# Reading an antibody interface on a DUF1499 protein

Our target is a DUF1499 domain-containing protein from Chlorobiaceae: MDMLNDLFSGVTAMMRGLWPQLQEKPCLINGKLRFCPGSPNCVSSESGSPGEKVDPLEFTGSSADAWLRLKGLIVESGGVIEDEQPEFLWSTFTVPVFGFVDDVEFRLDRAANLIHVRSASRLGFSDLGVNRSRVDQLREAFGKVRKN

Our starting binder is an antibody Fv: VH: EVQLQESGPSLVKPSQTLSLTCSVTGDSVSSNIWSWIRKFPGNKLEYMGYIMPNGATKYHPSLKSRISITRDTSKNQYYLQLNSVTTEDTATYYCASGFLPVWGAGTTVTVSS VL: DIVLTQSPATLSVTPGDSVSLSCRASQSVNNYLHWYQQKSHESPRLLIKYAKTLHSGIPSRFSGSGSGTDFTLSINSVETEDFGMYFCQQSNTAPITFGGGTKLEIK

Predicted complex (target, then binder):
Amino acid sequence: MDMLNDLFSGVTAMMRGLWPQLQEKPCLINGKLRFCPGSPNCVSSESGSPGEKVDPLEFTGSSADAWLRLKGLIVESGGVIEDEQPEFLWSTFTVPVFGFVDDVEFRLDRAANLIHVRSASRLGFSDLGVNRSRVDQLREAFGKVRKN
Amino acid sequence: EVQLQESGPSLVKPSQTLSLTCSVTGDSVSSNIWSWIRKFPGNKLEYMGYIMPNGATKYHPSLKSRISITRDTSKNQYYLQLNSVTTEDTATYYCASGFLPVWGAGTTVTVSS
Amino acid sequence: DIVLTQSPATLSVTPGDSVSLSCRASQSVNNYLHWYQQKSHESPRLLIKYAKTLHSGIPSRFSGSGSGTDFTLSINSVETEDFGMYFCQQSNTAPITFGGGTKLEIK
């Protein structure tokens, strides 16, 4: 077994290598997150399709503080930040046991006080709602009132 | 939309090999995760193992020396083979699709002399 | 192996009651905790996935809560069709394991 891949979840890290790998680094297209491709394993706050639509993350106050809070939340939720730009963030989440990787991308919209999100599996079959569940739970945690 | 049907013997003698077939409609056996799960008398469930789209398999550690999961894409079927069975392998066996599985109807297998 | 302990083992209620079923994991399973219903002579049916997400087609009287080690399945206003076995399952750590079940029965 590969001990580095086993450090966090054991079998799950080893299983990541059995799934398709990303060919190109995610990026913004015309300043926005990529649309979902119509497969049953993608959700986006910037998609027009009802089956793929999720709500963005909302914030008040400083966009810099909101962006920093998001990065902390991603890590606390088991995500890995792969690339970060001032207004774009690419993270990955590995589904335990089975080892397939979901790409979770964020776009900061300073003018609207929103953080747009896209969560998608690299596989061509249904994610059984994992991407929607992830986004919904991140949004809930992101919106909690701070008590300090 | 995915339908799963188990078939095979309902009675197997100790020390023999249990062989079950899962017939799949509504999806391809090469395009998803396919698993076998069994329920013992007394309602205990065991996730036996699965086969992935690339053909790789993962098995429950307690079964690793006796279990084989294989598939035939031309028949759209996948199979369980469990060697050297004992009465403790008496259970209802389910085939299942996906990582949060949709379960087949199940087939009860008794291991008895 | 992660042990999932469900309590109570049996829960007797009258239709219309609201109930909560507990599942406790021996170590953190994050949000990779799922709930199934199994009625007599039927296959298990997925109810709740990822601790809190209602599976498609499941009535809204079912809900899930919790994270980490302590999880709850709630049924608001139990209906006669809800009686049967309920299992939790974790998919955070191999091997995948199930709880011992809670039987929901008519009082």

The site brings together target M15, L18 and W19, a largely hydrophobic stretch from V95 to F100, and a loop from F125 to G129 that leads into a helix carrying V130, S133 and Q137. Residues are numbered sequentially along each chain, without an antibody numbering scheme.

Every structure and binding effect here is a computational prediction, and none has been measured. We compare each variant with the parent sequence, meaning the best design so far.

## Heavy CDR-H2 and CDR-H3

We begin with heavy P53I, in CDR-H2, where the proline rests against target W19. In this variant, the predicted interaction with the target is greatly weakened. The model cannot place the binder reliably, so we have no new contacts to read. Proline restricts the backbone, and the loop may depend on that shape.

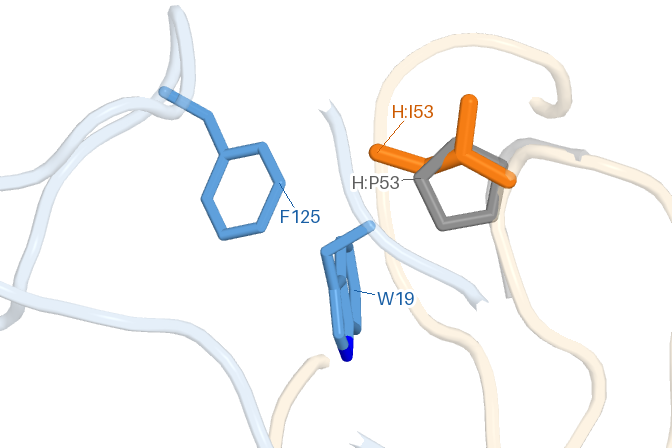
Heavy P53I is overlaid on the parent's pose near target W19 and F125, with the old side chain gray, the new one orange and target residues blue. Here and below, any dashes link polar atoms that lie close in one sampled model; the text goes by what most predictions agree on, which may be fewer bonds.

Now take heavy F99E, in CDR-H3. The phenylalanine lies against target F98, F100, D127 and L128. The binder bearing this edit is predicted to engage the target about as tightly as the parent sequence does, and we keep the parent. Glutamate still touches F98 and F100, perhaps through its methylene groups, but loses D127 and L128. Apparently an aromatic ring is dispensable here.

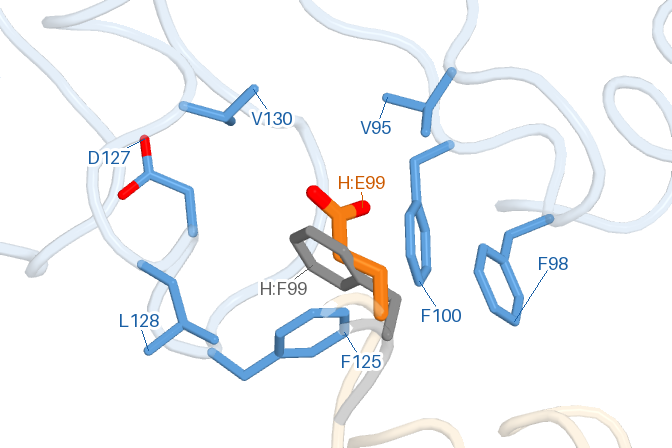
Heavy F99E is shown among target V95, F98, F100, F125, D127, L128 and V130.

Heavy P53L returns us to the proline beside target W19. Binding is expected to fall far below that of the parent sequence, and no dependable pose emerges. Isoleucine and leucine fare alike, which suggests that hydrophobicity cannot substitute for proline's compact ring.

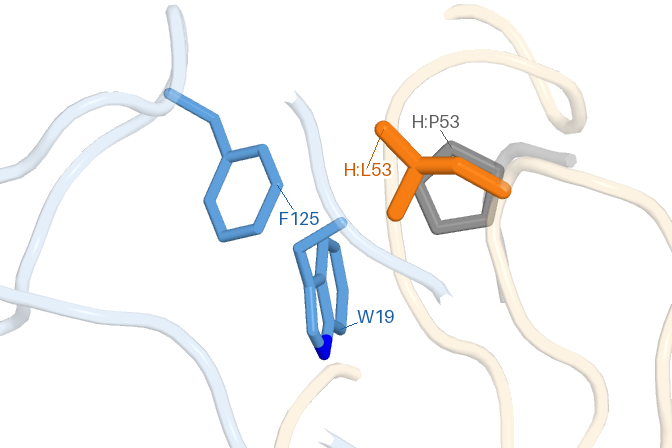
Heavy P53L is overlaid on the parent's pose beside target W19 and F125.

## The light chain loops and heavy CDR-H1

Let's cross to light N31D/S91G. Light N31, in CDR-L1, touches and hydrogen-bonds to target Q137, while light S91, in CDR-L3, only grazes target P96 and V97. The modelled interaction is much weaker in this variant, and its placement is uncertain. Aspartate gives up a side-chain hydrogen-bond donor and glycine may loosen a loop, but we cannot tell which edit matters.

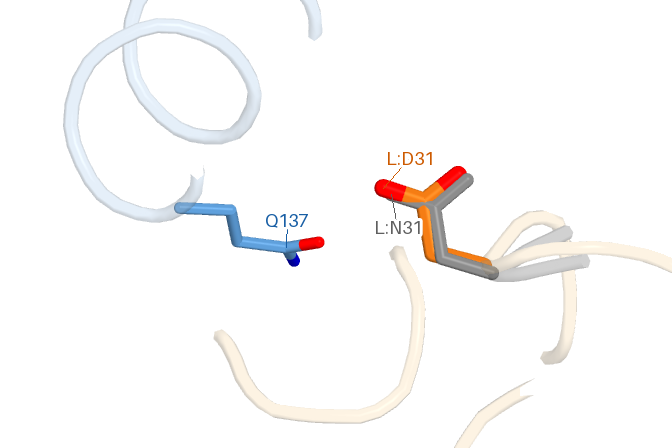
Light N31D is overlaid on the parent's pose next to target Q137.

Next is light Y50D, in CDR-L2. The tyrosine sits against target V130 and S133, and its backbone hydrogen-bonds to target Q137. This binder is predicted to hold the target far less tightly than the parent sequence does. With no trustworthy pose, we can only infer that a short, charged side chain is a poor cover for the nonpolar surface at V130.

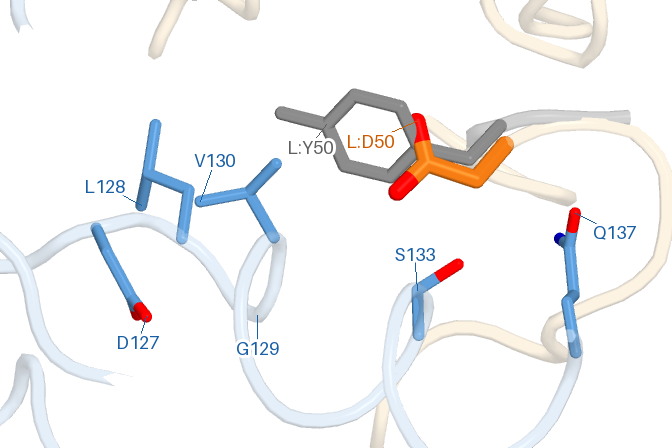
Light Y50D is overlaid on the parent's pose by target D127, L128, G129, V130, S133 and Q137.

Light I96S changes the CDR-L3 isoleucine that meets target V97 and F98. We expect binding to drop sharply relative to the parent sequence. The model settles on no clear arrangement, plausibly because a small, polar serine leaves those hydrophobic side chains poorly covered.

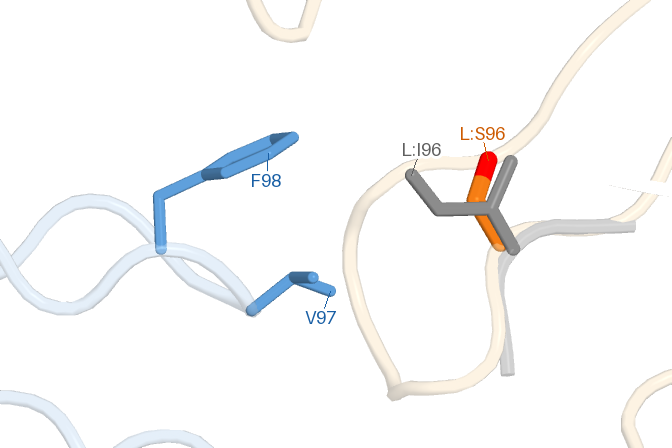
Light I96S is overlaid on the parent's pose against target V97 and F98.

Now we edit both chains, with heavy I33S/light Y50L. Heavy I33, in CDR-H1, contacts target W19 and F98, and light Y50 is the tyrosine on target V130 and S133. The computed interaction weakens greatly, and the binder's position is unresolved. Serine may strip packing from the target's aromatic rings, or branched leucine may fit the helix badly. This variant cannot separate those effects.

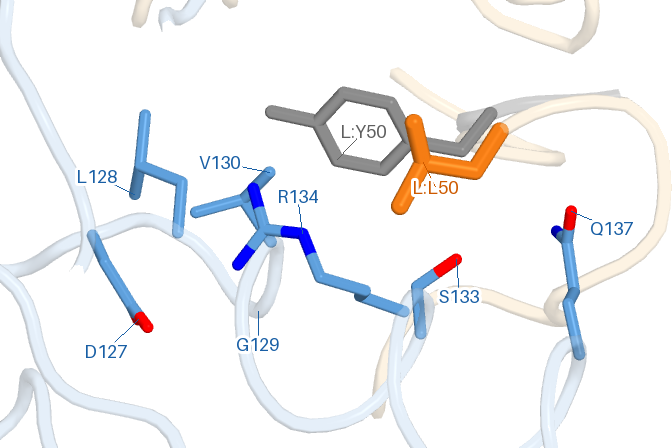
Light Y50L is overlaid on the parent's pose near target D127, L128, G129, V130, S133, R134 and Q137.

Consider light Y32E, in CDR-L1, where the tyrosine leans on target P96. This binder is predicted to engage less tightly than the parent sequence, a clear loss though a milder one than the others so far. Its pose is also uncertain. Aromatic rings pair well with proline, and glutamate probably cannot supply that broad surface.

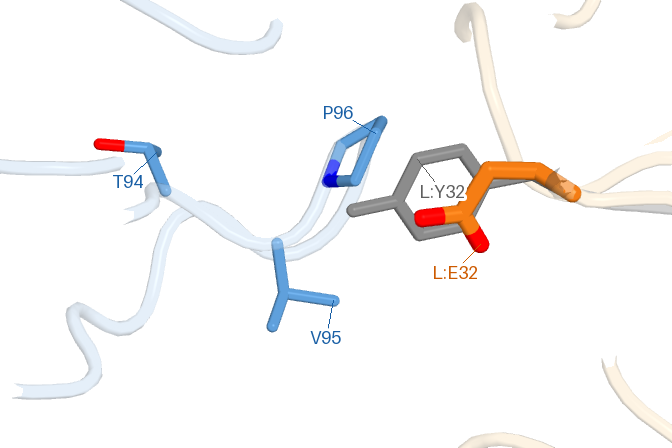
Light Y32E is overlaid on the parent's pose beside target T94, V95 and P96.

## The heavy chain between target M15 and L128

Heavy F99M revisits the phenylalanine that touches target F98, F100, D127 and L128. Binding is expected to increase, and this variant becomes the parent sequence. Methionine keeps F98, F100 and D127 while letting go of L128, so added contacts are not the explanation. A flexible chain may settle more comfortably against the target's rings. Glutamate is flexible too, but the cost of burying its charge could explain why it only draws level.

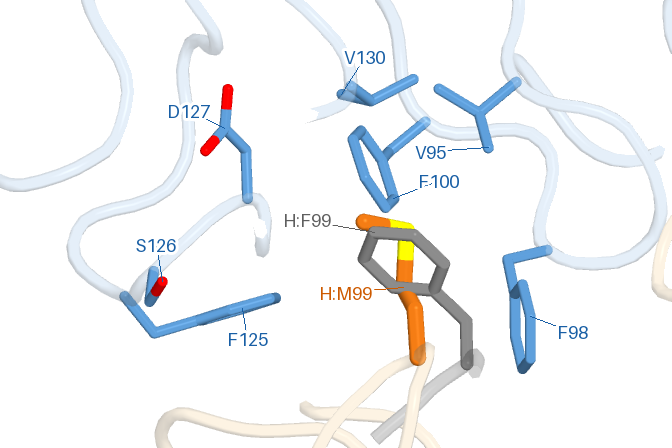
Heavy F99M is shown among target V95, F98, F100, F125, S126, D127 and V130.

From here we try heavy M52R, in CDR-H2. The methionine nestles against target M15, L18 and W19. In this variant, the predicted interaction is severely weakened. We get no reliable pose, but the likely difficulty is pushing a large, charged group into a greasy patch.

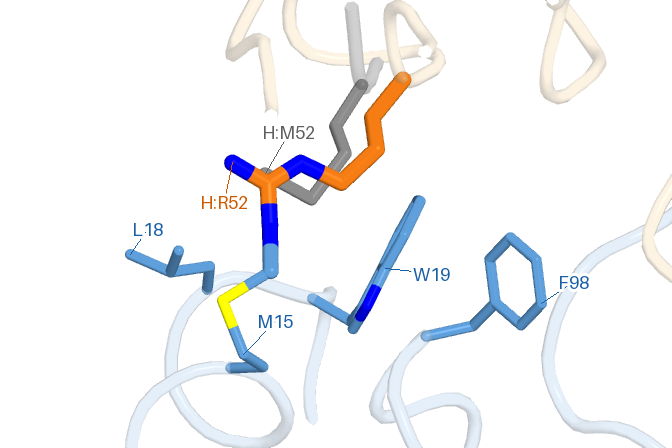
Heavy M52R is shown with target M15, L18, W19 and F98.

Heavy P101E changes a CDR-H3 proline that has no lasting contact with the target. The binder bearing it is predicted to engage more tightly than the parent sequence, so we carry it forward alongside heavy F99M. The pose shifts, the glutamate touches target L128, and heavy M99 now reaches L128 as well. Removing the proline may let the loop reseat, though the glutamate itself could also contribute.

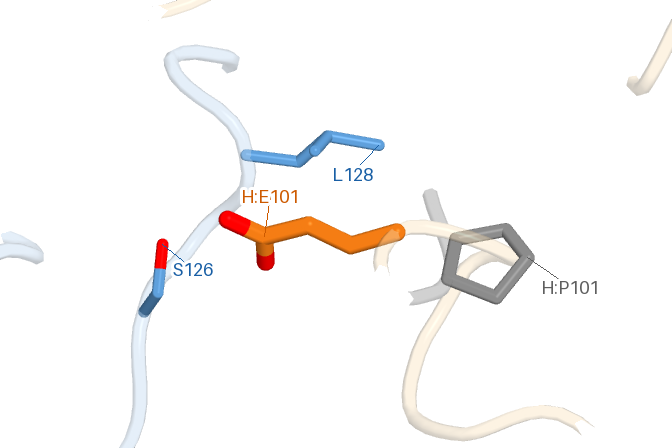
Heavy P101E is shown near target S126 and L128.

## CDR1 and CDR2 on both chains

Turn to light S28R, in CDR-L1, where the serine makes no steady contact with the target. Binding is expected to stay about level, and the parent sequence stands. The arginine finds no steady partner either, probably remaining in solvent. Light L46 picks up target L128, without an evident benefit.

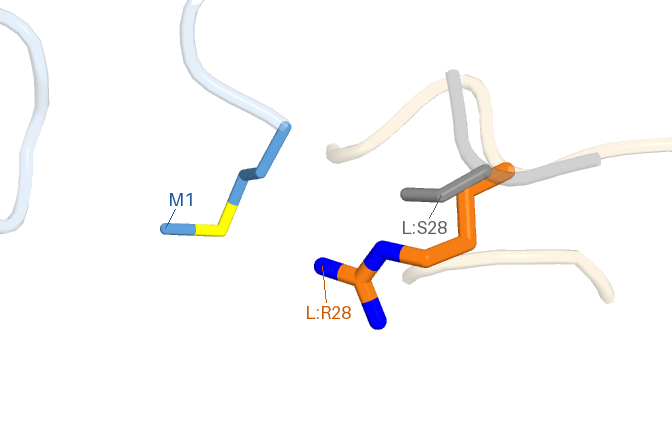
Light S28R is shown with target M1.

Now comes heavy Y50L, in CDR-H2. In the current parent, this tyrosine touches target M15 and F98 and hydrogen-bonds to the backbone of target V97. The modelled interaction is weakened. Leucine retains only F98, and although light L46 again gains target L128, that does not compensate. The tyrosine's reach and hydroxyl group both seem useful.

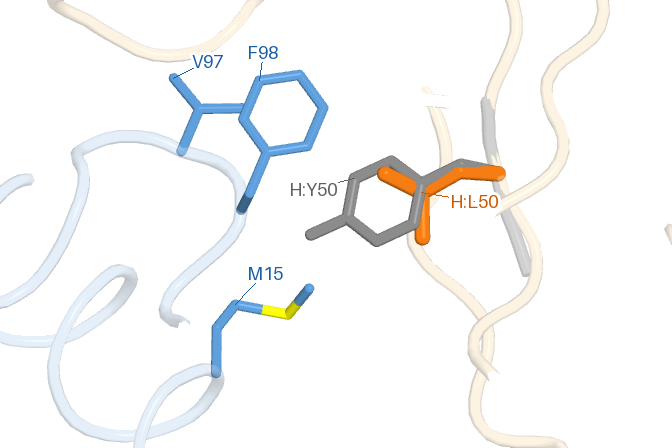
Heavy Y50L is shown beside target M15, V97 and F98.

Take heavy S30Y/light Y50M. Heavy S30, in CDR-H1, has no persistent target contact, while light Y50 by now lies along target L128, G129, V130 and S133. This binder is predicted to engage more tightly than the parent sequence, and we keep both edits.

Heavy Y30 makes no persistent contact either, and light M50 holds on to target G129, V130 and S133. Nearby, light N30 gains a hydrogen bond to target Q137, light Y32 reaches target V130, and light H34 meets target L128. A slender, uncharged methionine may let its neighbors approach in a way that aspartate or leucine would not. But neither edit is tested alone, so the credit belongs to the pair.

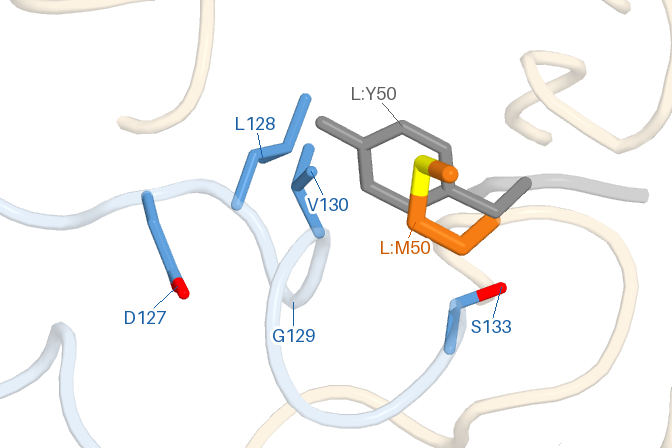
Light Y50M is shown along target D127, L128, G129, V130 and S133.

## The whole interface

The best design overall carries heavy S30Y/F99M/P101E and light Y50M: VH: EVQLQESGPSLVKPSQTLSLTCSVTGDSVYSNIWSWIRKFPGNKLEYMGYIMPNGATKYHPSLKSRISITRDTSKNQYYLQLNSVTTEDTATYYCASGMLEVWGAGTTVTVSS VL: DIVLTQSPATLSVTPGDSVSLSCRASQSVNNYLHWYQQKSHESPRLLIKMAKTLHSGIPSRFSGSGSGTDFTLSINSVETEDFGMYFCQQSNTAPITFGGGTKLEIK

Its predicted binding is far better than that of the starting design, and the modelled interface is moderately confident.

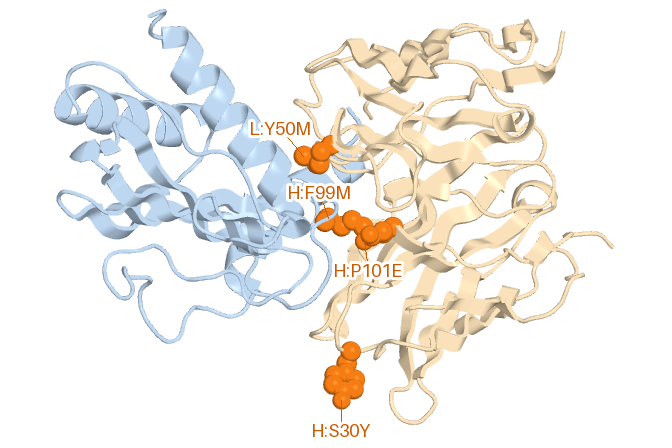
The final complex shows the target in pale blue, the binder in pale orange and the side chains that differ from the start as orange spheres.

So what does this target want? The predictions favor a hydrophobic core, with heavy M52 on target M15, L18 and W19, and heavy P53 kept as proline beside W19. Around target F98, they favor a flexible, nonpolar heavy M99, an aliphatic light I96, and a tyrosine at heavy 50 that can hydrogen-bond to the target V97 backbone. Heavy I33 packs here too, though it is never edited alone.

Toward target P96 and the helix, they favor an aromatic light Y32 and, with the caveat of its paired edit, light M50. Polar contacts complete the final model: heavy E101 hydrogen-bonds to target S126, light N31 to target S133 and Q137, and light N30 to Q137.

The predictions argue against charge at heavy 52, light 32 or light 50, against a small polar residue at light 96, and against trading heavy P53 or heavy Y50 for a branched aliphatic side chain.